# Side-chain changes in a nanobody designed against a staphylococcal protein

The target is a Rho termination factor domain-containing protein from Staphylococcus.

Target sequence: MKLYEVVERFKDGQDDNYLYEVGALYPRPDYKPSEARIKELETDNNRRNIVAIVEVDLTTYKVAELKDIAEQYDVEVDSSMKKAELIKAIEGVA

Starting nanobody, numbered sequentially rather than by an antibody scheme: QVQLQESGGGLVQPGGSLRLSCAASGFDLDDYRTYWVRQAPEKGLEWVSTISSDGSTTYYKDSVKGRFTVSRDNAKNTLYLQMNSLKPEDAAQYYCAKGGRLEAILRGDTDSRGQGTQVTVSS

Folding the sequences together gives this model.
């Protein structure tokens, strides 16, 4: 799955006004937004003319951060996984 | 050794301009997404801008959009932030950061950022 960093604070009216603070990951665990909603948030072509989310680059994250993300999103990992394996596991879970 | 060094800060009047630089050593900037973040007195760190590793995509905090421009010079391994129409609320210590999770950078993780450069805007 693709993850995004929140760069502008917003409440997601499509997800019961879930509050995304700057620096949070979008989507939250266990939420699957439409492709159209992702494009609306990822571009300035929206009511606010504001880009709210930016796709993450997991290759720049620390291993500890990748493990935290895997735990939050219920991605199966083990302690012997190297960084590239962690990234594939996070991105490969549908 | 990975190092980032910000420079170009100073004192300007409202409406003035400054150009910040972020010189990288020990790694190639074109391998990494980079950020500009800032910290005003009495406030936490605030995201300002992101530029993709290849420079093709830029993002800005809404309050600086149209006034600030992030760019890079691959030959000098240097990131820039051109700041125009500066306002008192832009006064802060400005840091560039190499990659990583934005939340960690905003929480104050210093592993991926320089020591900063001060921008002061006063009449």
């Amino acid at each position: 799955m693709k993850l995004y960093e929140v760069v502008e604070r917003f409440k997601d009216g499509q997800d019961d006004n879930y509050l995304y603070e700057v620096g949070a990951l979008y989507p939250r665990p266990d939420y699957k937004p439409s492709e159209a909603r992702i494009k609306e948030l990822e571009t300035d072509n929206n009511r606010r003319n504001i880009v709210a989310i930016v796709e993450v680059d997991l290759t720049t994250y620390k291993v500890a951060e990748l493990k935290d993300i895997a735990e939050q999103y219920d991605v199966e990992v083990d302690s012997s996984m190297k960084k590239a394996e962690l990234i594939k596991a996070i991105e490969g879970v549908a | 050794q990975v190092q980032l060094q910000e420079s170009g800060g100073g004192l300007v009047q409202p409406g003035g301009s400054l150009r910040l630089s972020c010189a990288a050593s020990g790694f190639d900037l074109d391998d990494y997404r980079t950020y500009w973040v800032r910290q005003a007195p009495e406030k936490g760190l605030e995201w300002v801008s992101t530029i993709s590793s290849d420079g093709s995509t830029t993002y800005y905090k809404d309050s600086v959009k149209g006034r600030f421009t992030v760019s890079r010079d691959n030959a000098k391994n240097t990131l820039y932030l051109q700041m125009n129409s500066l306002k008192p609320e832009d006064a802060a210590q400005y840091y560039c950061a190499k990659g990583g999770r934005l939340e960690a950078i905003l929480r104050g993780d210093t592993d991926s950022r320089g020591q900063g450069t001060q921008v002061t805007v006063s009449s």

Each effect reflects how a structure prediction model rates the interface, so structures and outcomes alike are computed, not measured.

1. Asparagine in place of the nanobody's Tyr35, together with isoleucine in place of Asp109, is predicted to be strongly deleterious. In the starting design, Tyr35 of the CDR1 loop hydrogen-bonds to target Glu5, and Asp109 of CDR3 forms a salt bridge with target Lys62. The variant cannot be placed on the target with confidence. Asparagine has a shorter reach than tyrosine and isoleucine has no charge, so either mutation could be responsible. The starting design remains the current lead.

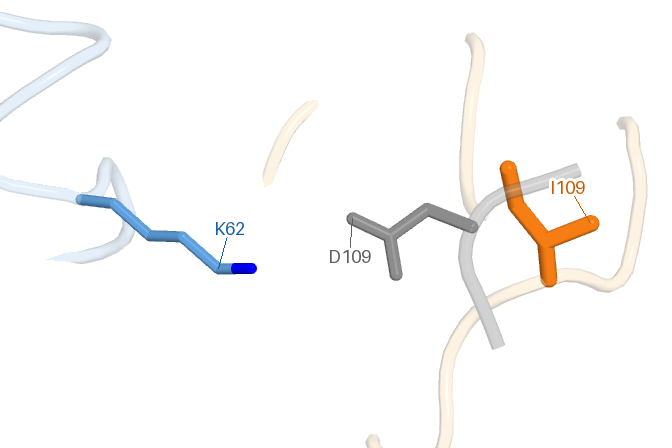
Isoleucine in place of Asp109 beside target Lys62, with the old side chain gray, the new one orange and the target blue. In every panel, a dashed line is a polar contact in that particular model; the text follows the consensus of the predictions, so the two can differ.

2. Phenylalanine in place of Arg101, in CDR3, is predicted to be deleterious. The arginine lies against target Tyr61 and Glu65, while the variant has no reliable binding geometry. A flexible, positively charged side chain may suit this partly acidic surface better than a rigid, uncharged ring.

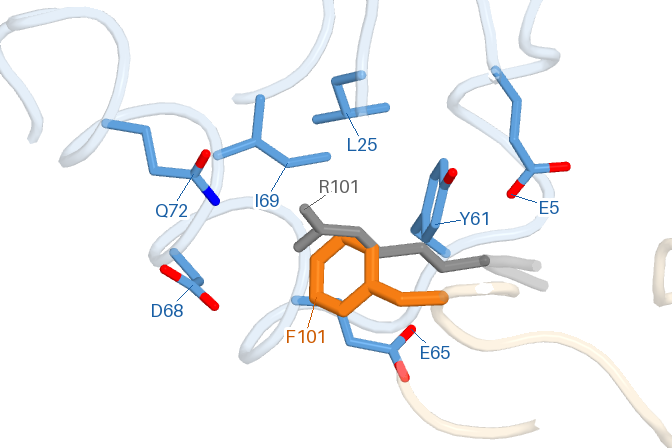
Phenylalanine in place of Arg101, with target residues including Leu25, Tyr61 and Glu65.

3. Valine in place of Asp111, also in CDR3, is predicted to be deleterious. Like Asp109, this aspartate pairs with the charge of target Lys62. Valine cannot do so, which is a plausible cause, although the modelled complex is too uncertain to show what it does instead.

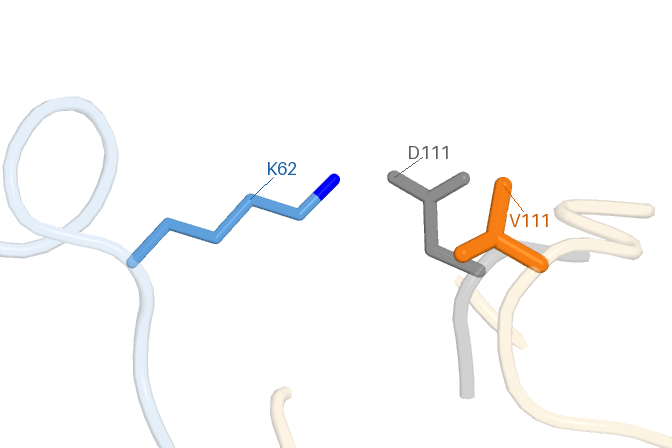
Valine in place of Asp111, with target Lys62.

4. With threonine in place of Leu102, the predicted effect is strongly deleterious. This CDR3 leucine rests on target Gly23, and its backbone hydrogen-bonds to target Glu5. No dependable pose emerges for the variant. Threonine offers the same backbone groups, so its smaller, more polar side chain is the likelier problem.

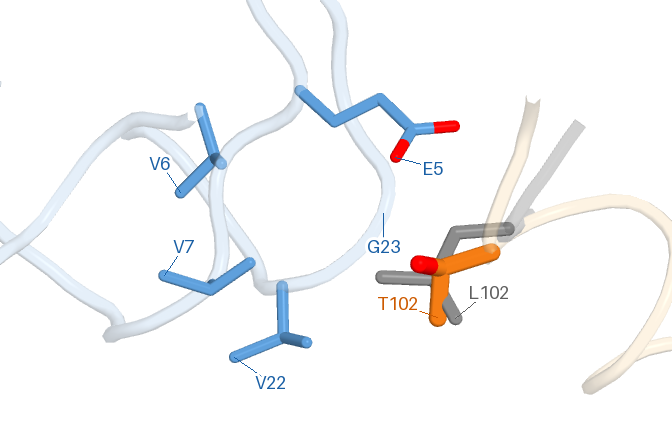
Threonine in place of Leu102, overlaid on the earlier design's pose near target Glu5, Val7 and Gly23.

5. Glutamate in place of Arg101, combined with isoleucine in place of Leu102, is predicted to be deleterious. The original pair touches target Tyr61, Glu65, Glu5 and Gly23, but the new contacts cannot be read reliably. Glutamate may be repelled by the nearby acids. The penalty is smaller than for Thr102 alone, perhaps because isoleucine stays hydrophobic, though this variant cannot separate its two mutations.

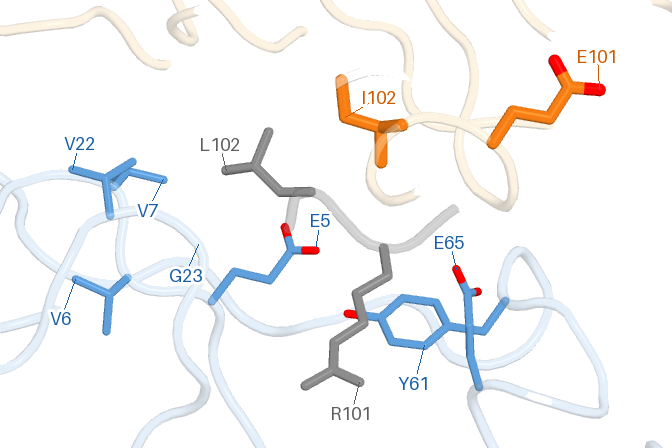
Glutamate in place of Arg101 and isoleucine in place of Leu102, overlaid on the earlier pose near target Glu5, Gly23, Tyr61 and Glu65.

6. Methionine in place of Thr34, in CDR1, is predicted to be beneficial. Neither residue keeps a contact with the target. Elsewhere, nanobody Leu102 now rests against target Glu5 and gives up its backbone hydrogen bond to it, an exchange that does not obviously explain the gain. Position 34 usually faces the core of a nanobody, so methionine may give better support to its neighbours Arg33 and Tyr35. This variant becomes the current lead.

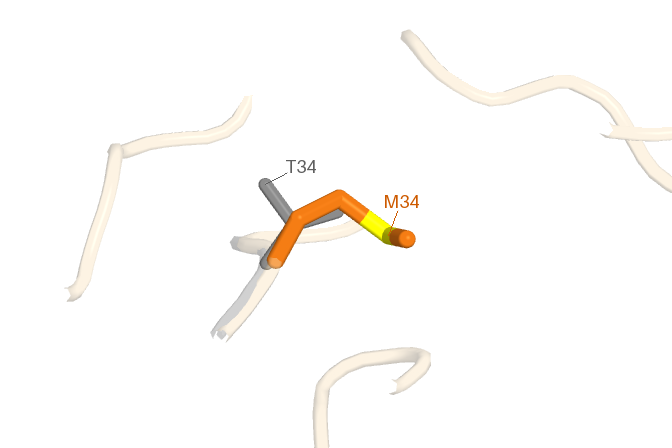
Methionine in place of Thr34, with no target residue close enough to draw.

7. Valine in place of Arg101 is predicted to be strongly deleterious relative to the new lead. Arginine's packing against target Tyr61 and Glu65 gives way to an uncertain pose. Valine is short and branches next to the backbone, so it probably cannot cover the same surface.

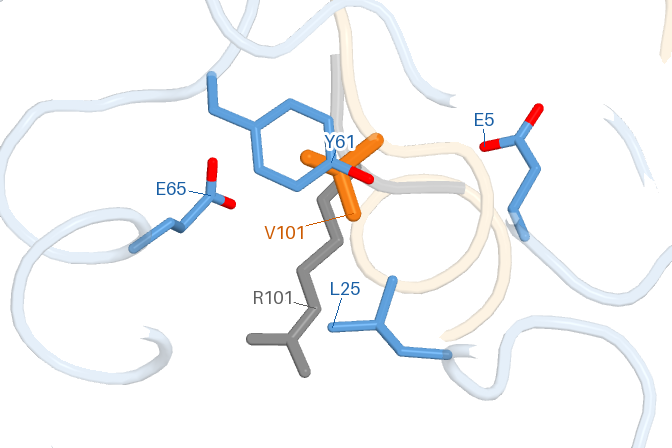
Valine in place of Arg101, overlaid on the earlier pose near target Leu25, Tyr61 and Glu65.

8. Pairing phenylalanine in place of Arg101 with glycine in place of Asp109 is predicted to be strongly deleterious. In the current lead, Arg101 meets target Tyr61 and Glu65 and Asp109 bridges to target Lys62, whereas the variant finds no convincing placement. Glycine removes a charge and may loosen CDR3. Phe101 alone is unfavorable in variant 2, but on a different background, so glycine's share is unclear.

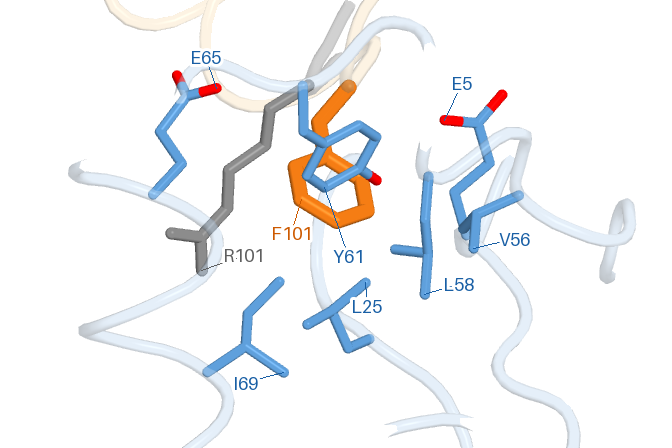
Phenylalanine in place of Arg101, overlaid on the earlier pose near target Leu25, Tyr61, Glu65 and Ile69.

9. Phenylalanine in place of Tyr59, along with tyrosine in place of Asp109, is predicted to be strongly deleterious. Tyr59 in CDR2 covers target Val51 and Val54, and Asp109 pairs with target Lys62; the variant's contacts are unresolved. Phenylalanine keeps the ring, so trading a small acid for a bulky tyrosine looks the more disruptive change. That is an inference, since neither mutation is tested alone.

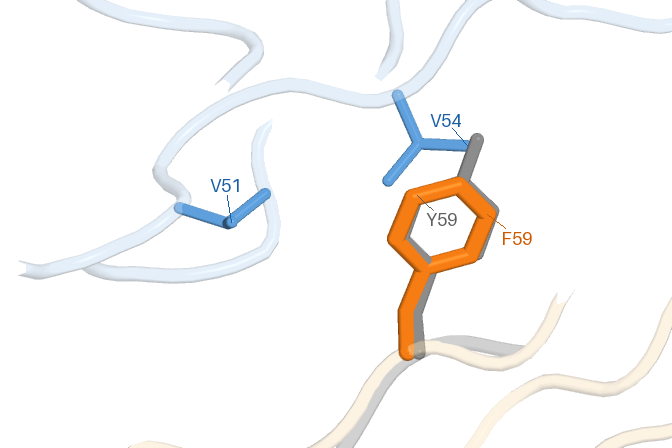
Phenylalanine in place of Tyr59, with target Val51 and Val54.

10. Serine in place of Arg33, in CDR1, is predicted to be deleterious. Arginine forms a salt bridge with target Glu5 and a hydrogen bond to the backbone of target Glu55, whereas serine only grazes target Thr60. Nanobody Leu102 switches back from packing against Glu5 to a backbone hydrogen bond with it. That apparently does not make up for the loss of arginine's reach and charge.

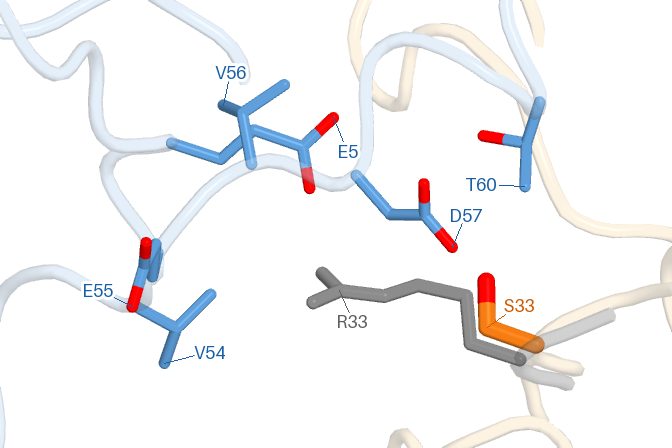
Serine in place of Arg33, with target residues including Glu5, Glu55 and Thr60.

11. Serine in place of Asp30, together with asparagine in place of Ser52, is predicted to be beneficial. These positions, in CDR1 and CDR2 respectively, make no consistent target contact before or after, so the contacts do not explain the result. Removing a negative charge might help against an acidic site, or the loops might be better shaped, but neither mutation can be credited alone. Both join Met34 in the current lead.

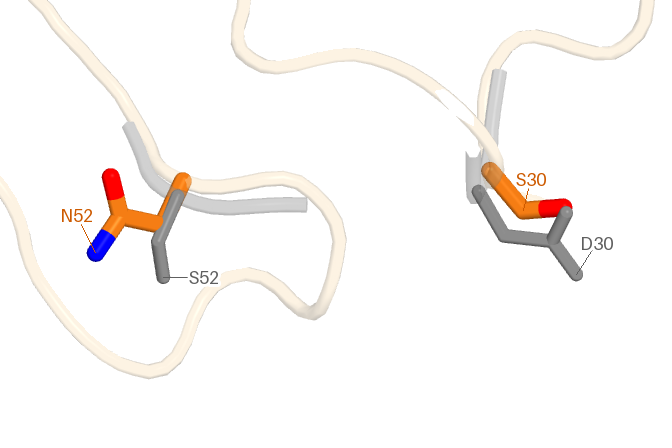
Serine in place of Asp30 and asparagine in place of Ser52, with no target residue near enough to show.

12. For lysine in place of Arg33 with methionine in place of Tyr59, the prediction is strongly deleterious. In the current lead, Arg33 engages target Glu5 and Glu55, and Tyr59 leans on target Val54. The variant has no trustworthy pose. Lysine keeps the charge but lacks arginine's broad, flat set of hydrogen-bond donors, while methionine is hydrophobic but has no ring. Either difference could matter.

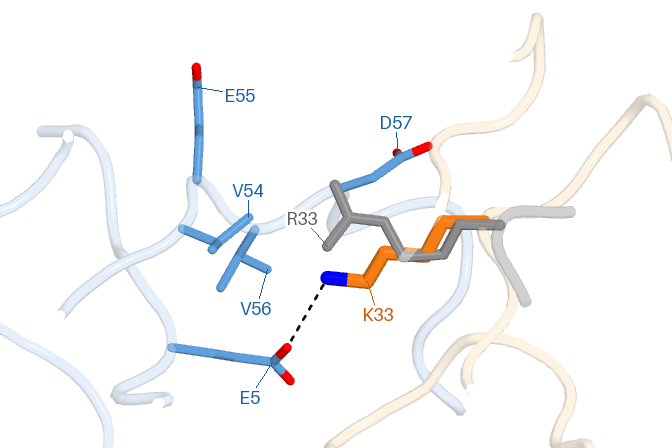
Lysine in place of Arg33, with target residues including Glu5, Val54 and Glu55.

13. Leucine in place of Gly100, plus tyrosine in place of Arg101, is predicted to be strongly deleterious. Gly100 in CDR3 only brushes target Glu5, Thr60 and Tyr61 in the current lead, while Arg101 lies against target Tyr61 and Glu65. With both replaced, the docking becomes uncertain. Leucine might crowd the loop, but losing the arginine could be enough.

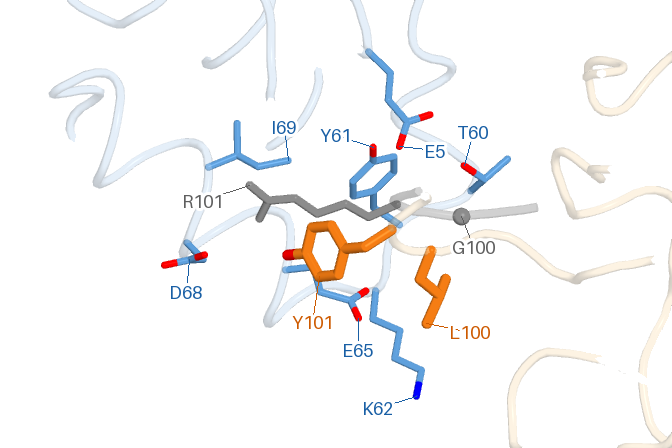
Leucine in place of Gly100 and tyrosine in place of Arg101, near target Thr60, Tyr61 and Glu65.

14. Proline in place of Arg101, with arginine in place of Glu103, is predicted to be strongly deleterious. Beforehand, Arg101 touches target Tyr61 and Glu65, and Glu103 in the same loop touches target Gly23; afterwards, no contacts can be assigned with confidence. Proline restricts the backbone and may reshape CDR3, and the charge reversal at 103 may carry its own cost.

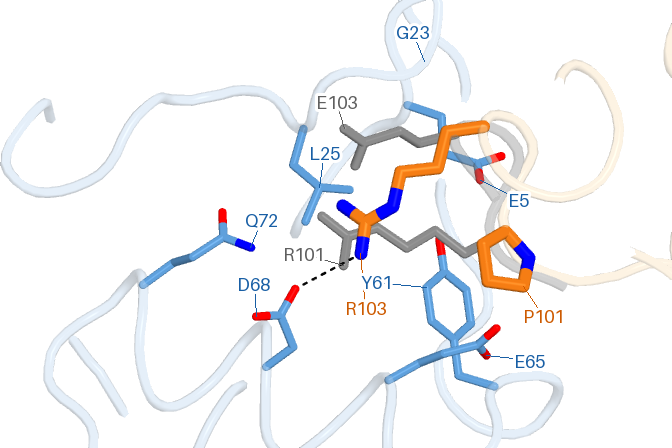
Proline in place of Arg101 and arginine in place of Glu103, near target Gly23, Tyr61 and Glu65.

15. Threonine in place of Gly100 is predicted to be neutral. Where glycine makes only glancing contacts, threonine hydrogen-bonds to target Glu65. Nanobody Gly99 also gains a backbone hydrogen bond to target Thr60, and Arg101 reaches target Leu25. Extra contacts need not improve a design, perhaps because burying polar groups or adjusting a loop costs as much as it returns. The current lead keeps Gly100.

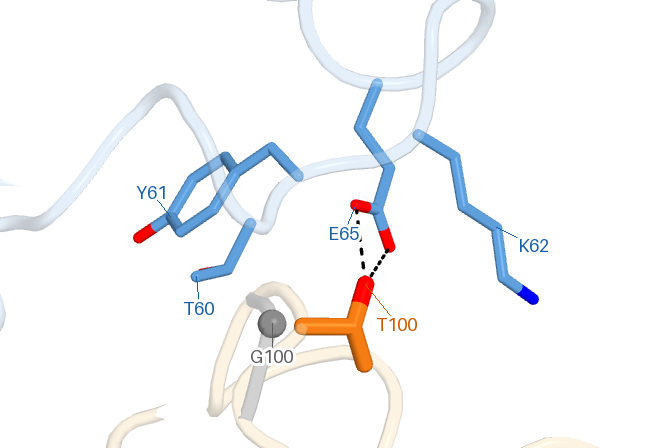
Threonine in place of Gly100, with target Thr60, Tyr61, Lys62 and Glu65.

16. Tyrosine in place of Leu106, in CDR3, is predicted to be strongly deleterious. Leucine makes a hydrophobic contact with target Val22, and the variant settles into no clear arrangement. A longer, rigid ring with a polar tip probably fits this spot poorly.

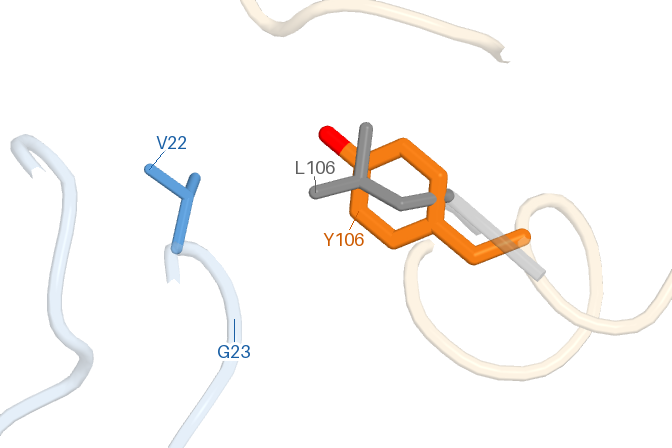
Tyrosine in place of Leu106, overlaid on the earlier pose near target Val22 and Gly23.

17. Lysine in place of Ser53, in CDR2, is predicted to be strongly beneficial. Serine has no lasting target contact, but the longer lysine hydrogen-bonds to target Thr59, and its charge may also suit nearby target Asp57. In CDR3, Arg101 adds packing against target Leu25 and a backbone hydrogen bond to target Glu65, and Leu102 regains its backbone bond to target Glu5. Meanwhile Tyr35 loses its packing against Glu5, though it still hydrogen-bonds there, and Asp111 loses its salt bridge to target Lys62. The gain may therefore reflect a wider adjustment of the interface as well as the new bond. This variant becomes the current lead.

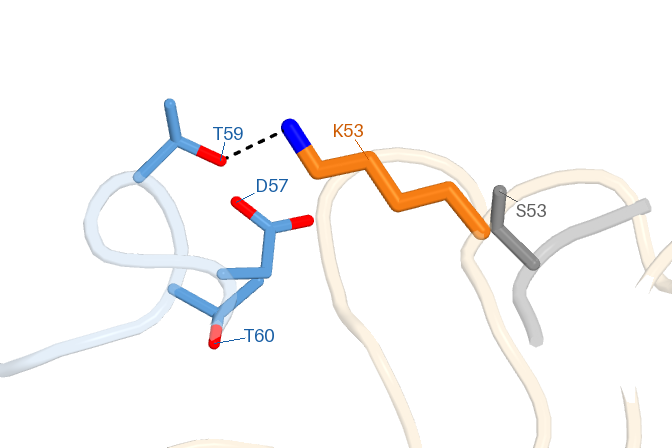
Lysine in place of Ser53, with target Asp57, Thr59 and Thr60.

18. Phenylalanine in place of Arg101, now on the Lys53 background, is predicted to be strongly deleterious. The ring contacts target Leu25, Tyr61 and Glu65, as arginine does, and adds Ile69, but the backbone hydrogen bond to Glu65 disappears. Broader hydrophobic contact seems not to replace arginine's charge and flexibility, in agreement with variant 2. The current lead keeps Arg101.

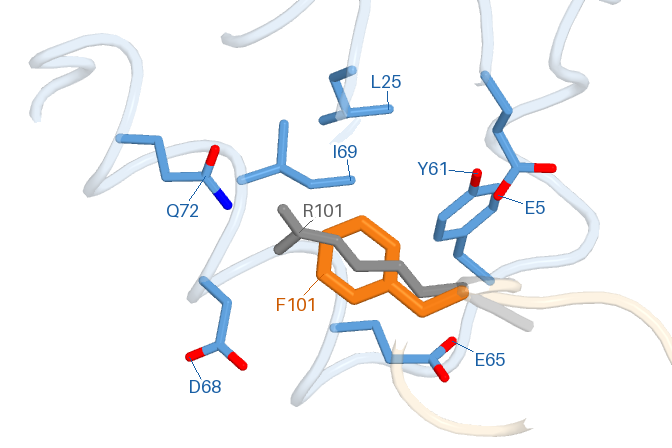
Phenylalanine in place of Arg101, with target residues including Leu25, Tyr61, Glu65 and Ile69.

The best design overall is variant 17, which carries Ser30, Met34, Asn52 and Lys53. It ranks far above the start in the predictions, and its interface is modelled with confidence.

Final sequence: QVQLQESGGGLVQPGGSLRLSCAASGFDLSDYRMYWVRQAPEKGLEWVSTINKDGSTTYYKDSVKGRFTVSRDNAKNTLYLQMNSLKPEDAAQYYCAKGGRLEAILRGDTDSRGQGTQVTVSS

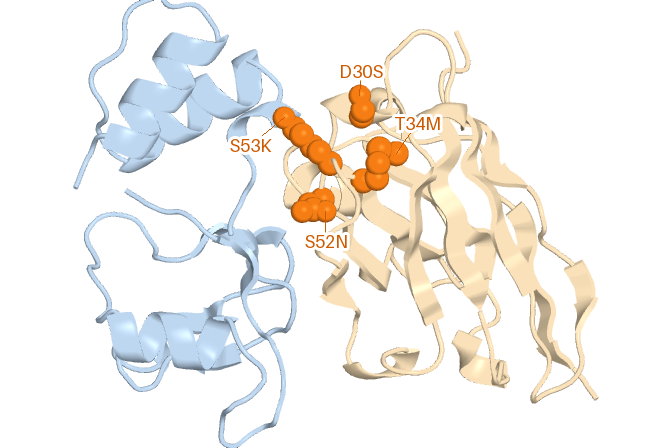
The whole final complex, with the target pale blue, the nanobody pale orange and the side chains that differ from the start as orange spheres.

Against this target, the predictions favor long, positively charged side chains at three nanobody positions: Arg33 for target Glu5 and the Glu55 backbone, Lys53 for target Thr59, and Arg101 for target Leu25, Tyr61 and Glu65. They also favor leucines at 102 and 106, against target Gly23 and Val22. Away from direct contact, they prefer Met34 and the combination of Ser30 with Asn52.

The case for nanobody Tyr35, Tyr59 and Asp109 is less direct, since each changes only alongside another mutation. Aspartate is preferred to valine at 111 in the starting design, although its salt bridge is absent from the final one. Framework residues Trp47, Asp62 and Lys65 also touch the target but are untested.

The predictions argue against replacing Arg101, since every variant that does so fares worse. They likewise disfavor serine at 33, threonine at 102 and tyrosine at 106, which suggests keeping reach and charge at the acidic sites and leucine-sized hydrophobic groups at the Val22 and Gly23 patch of the target.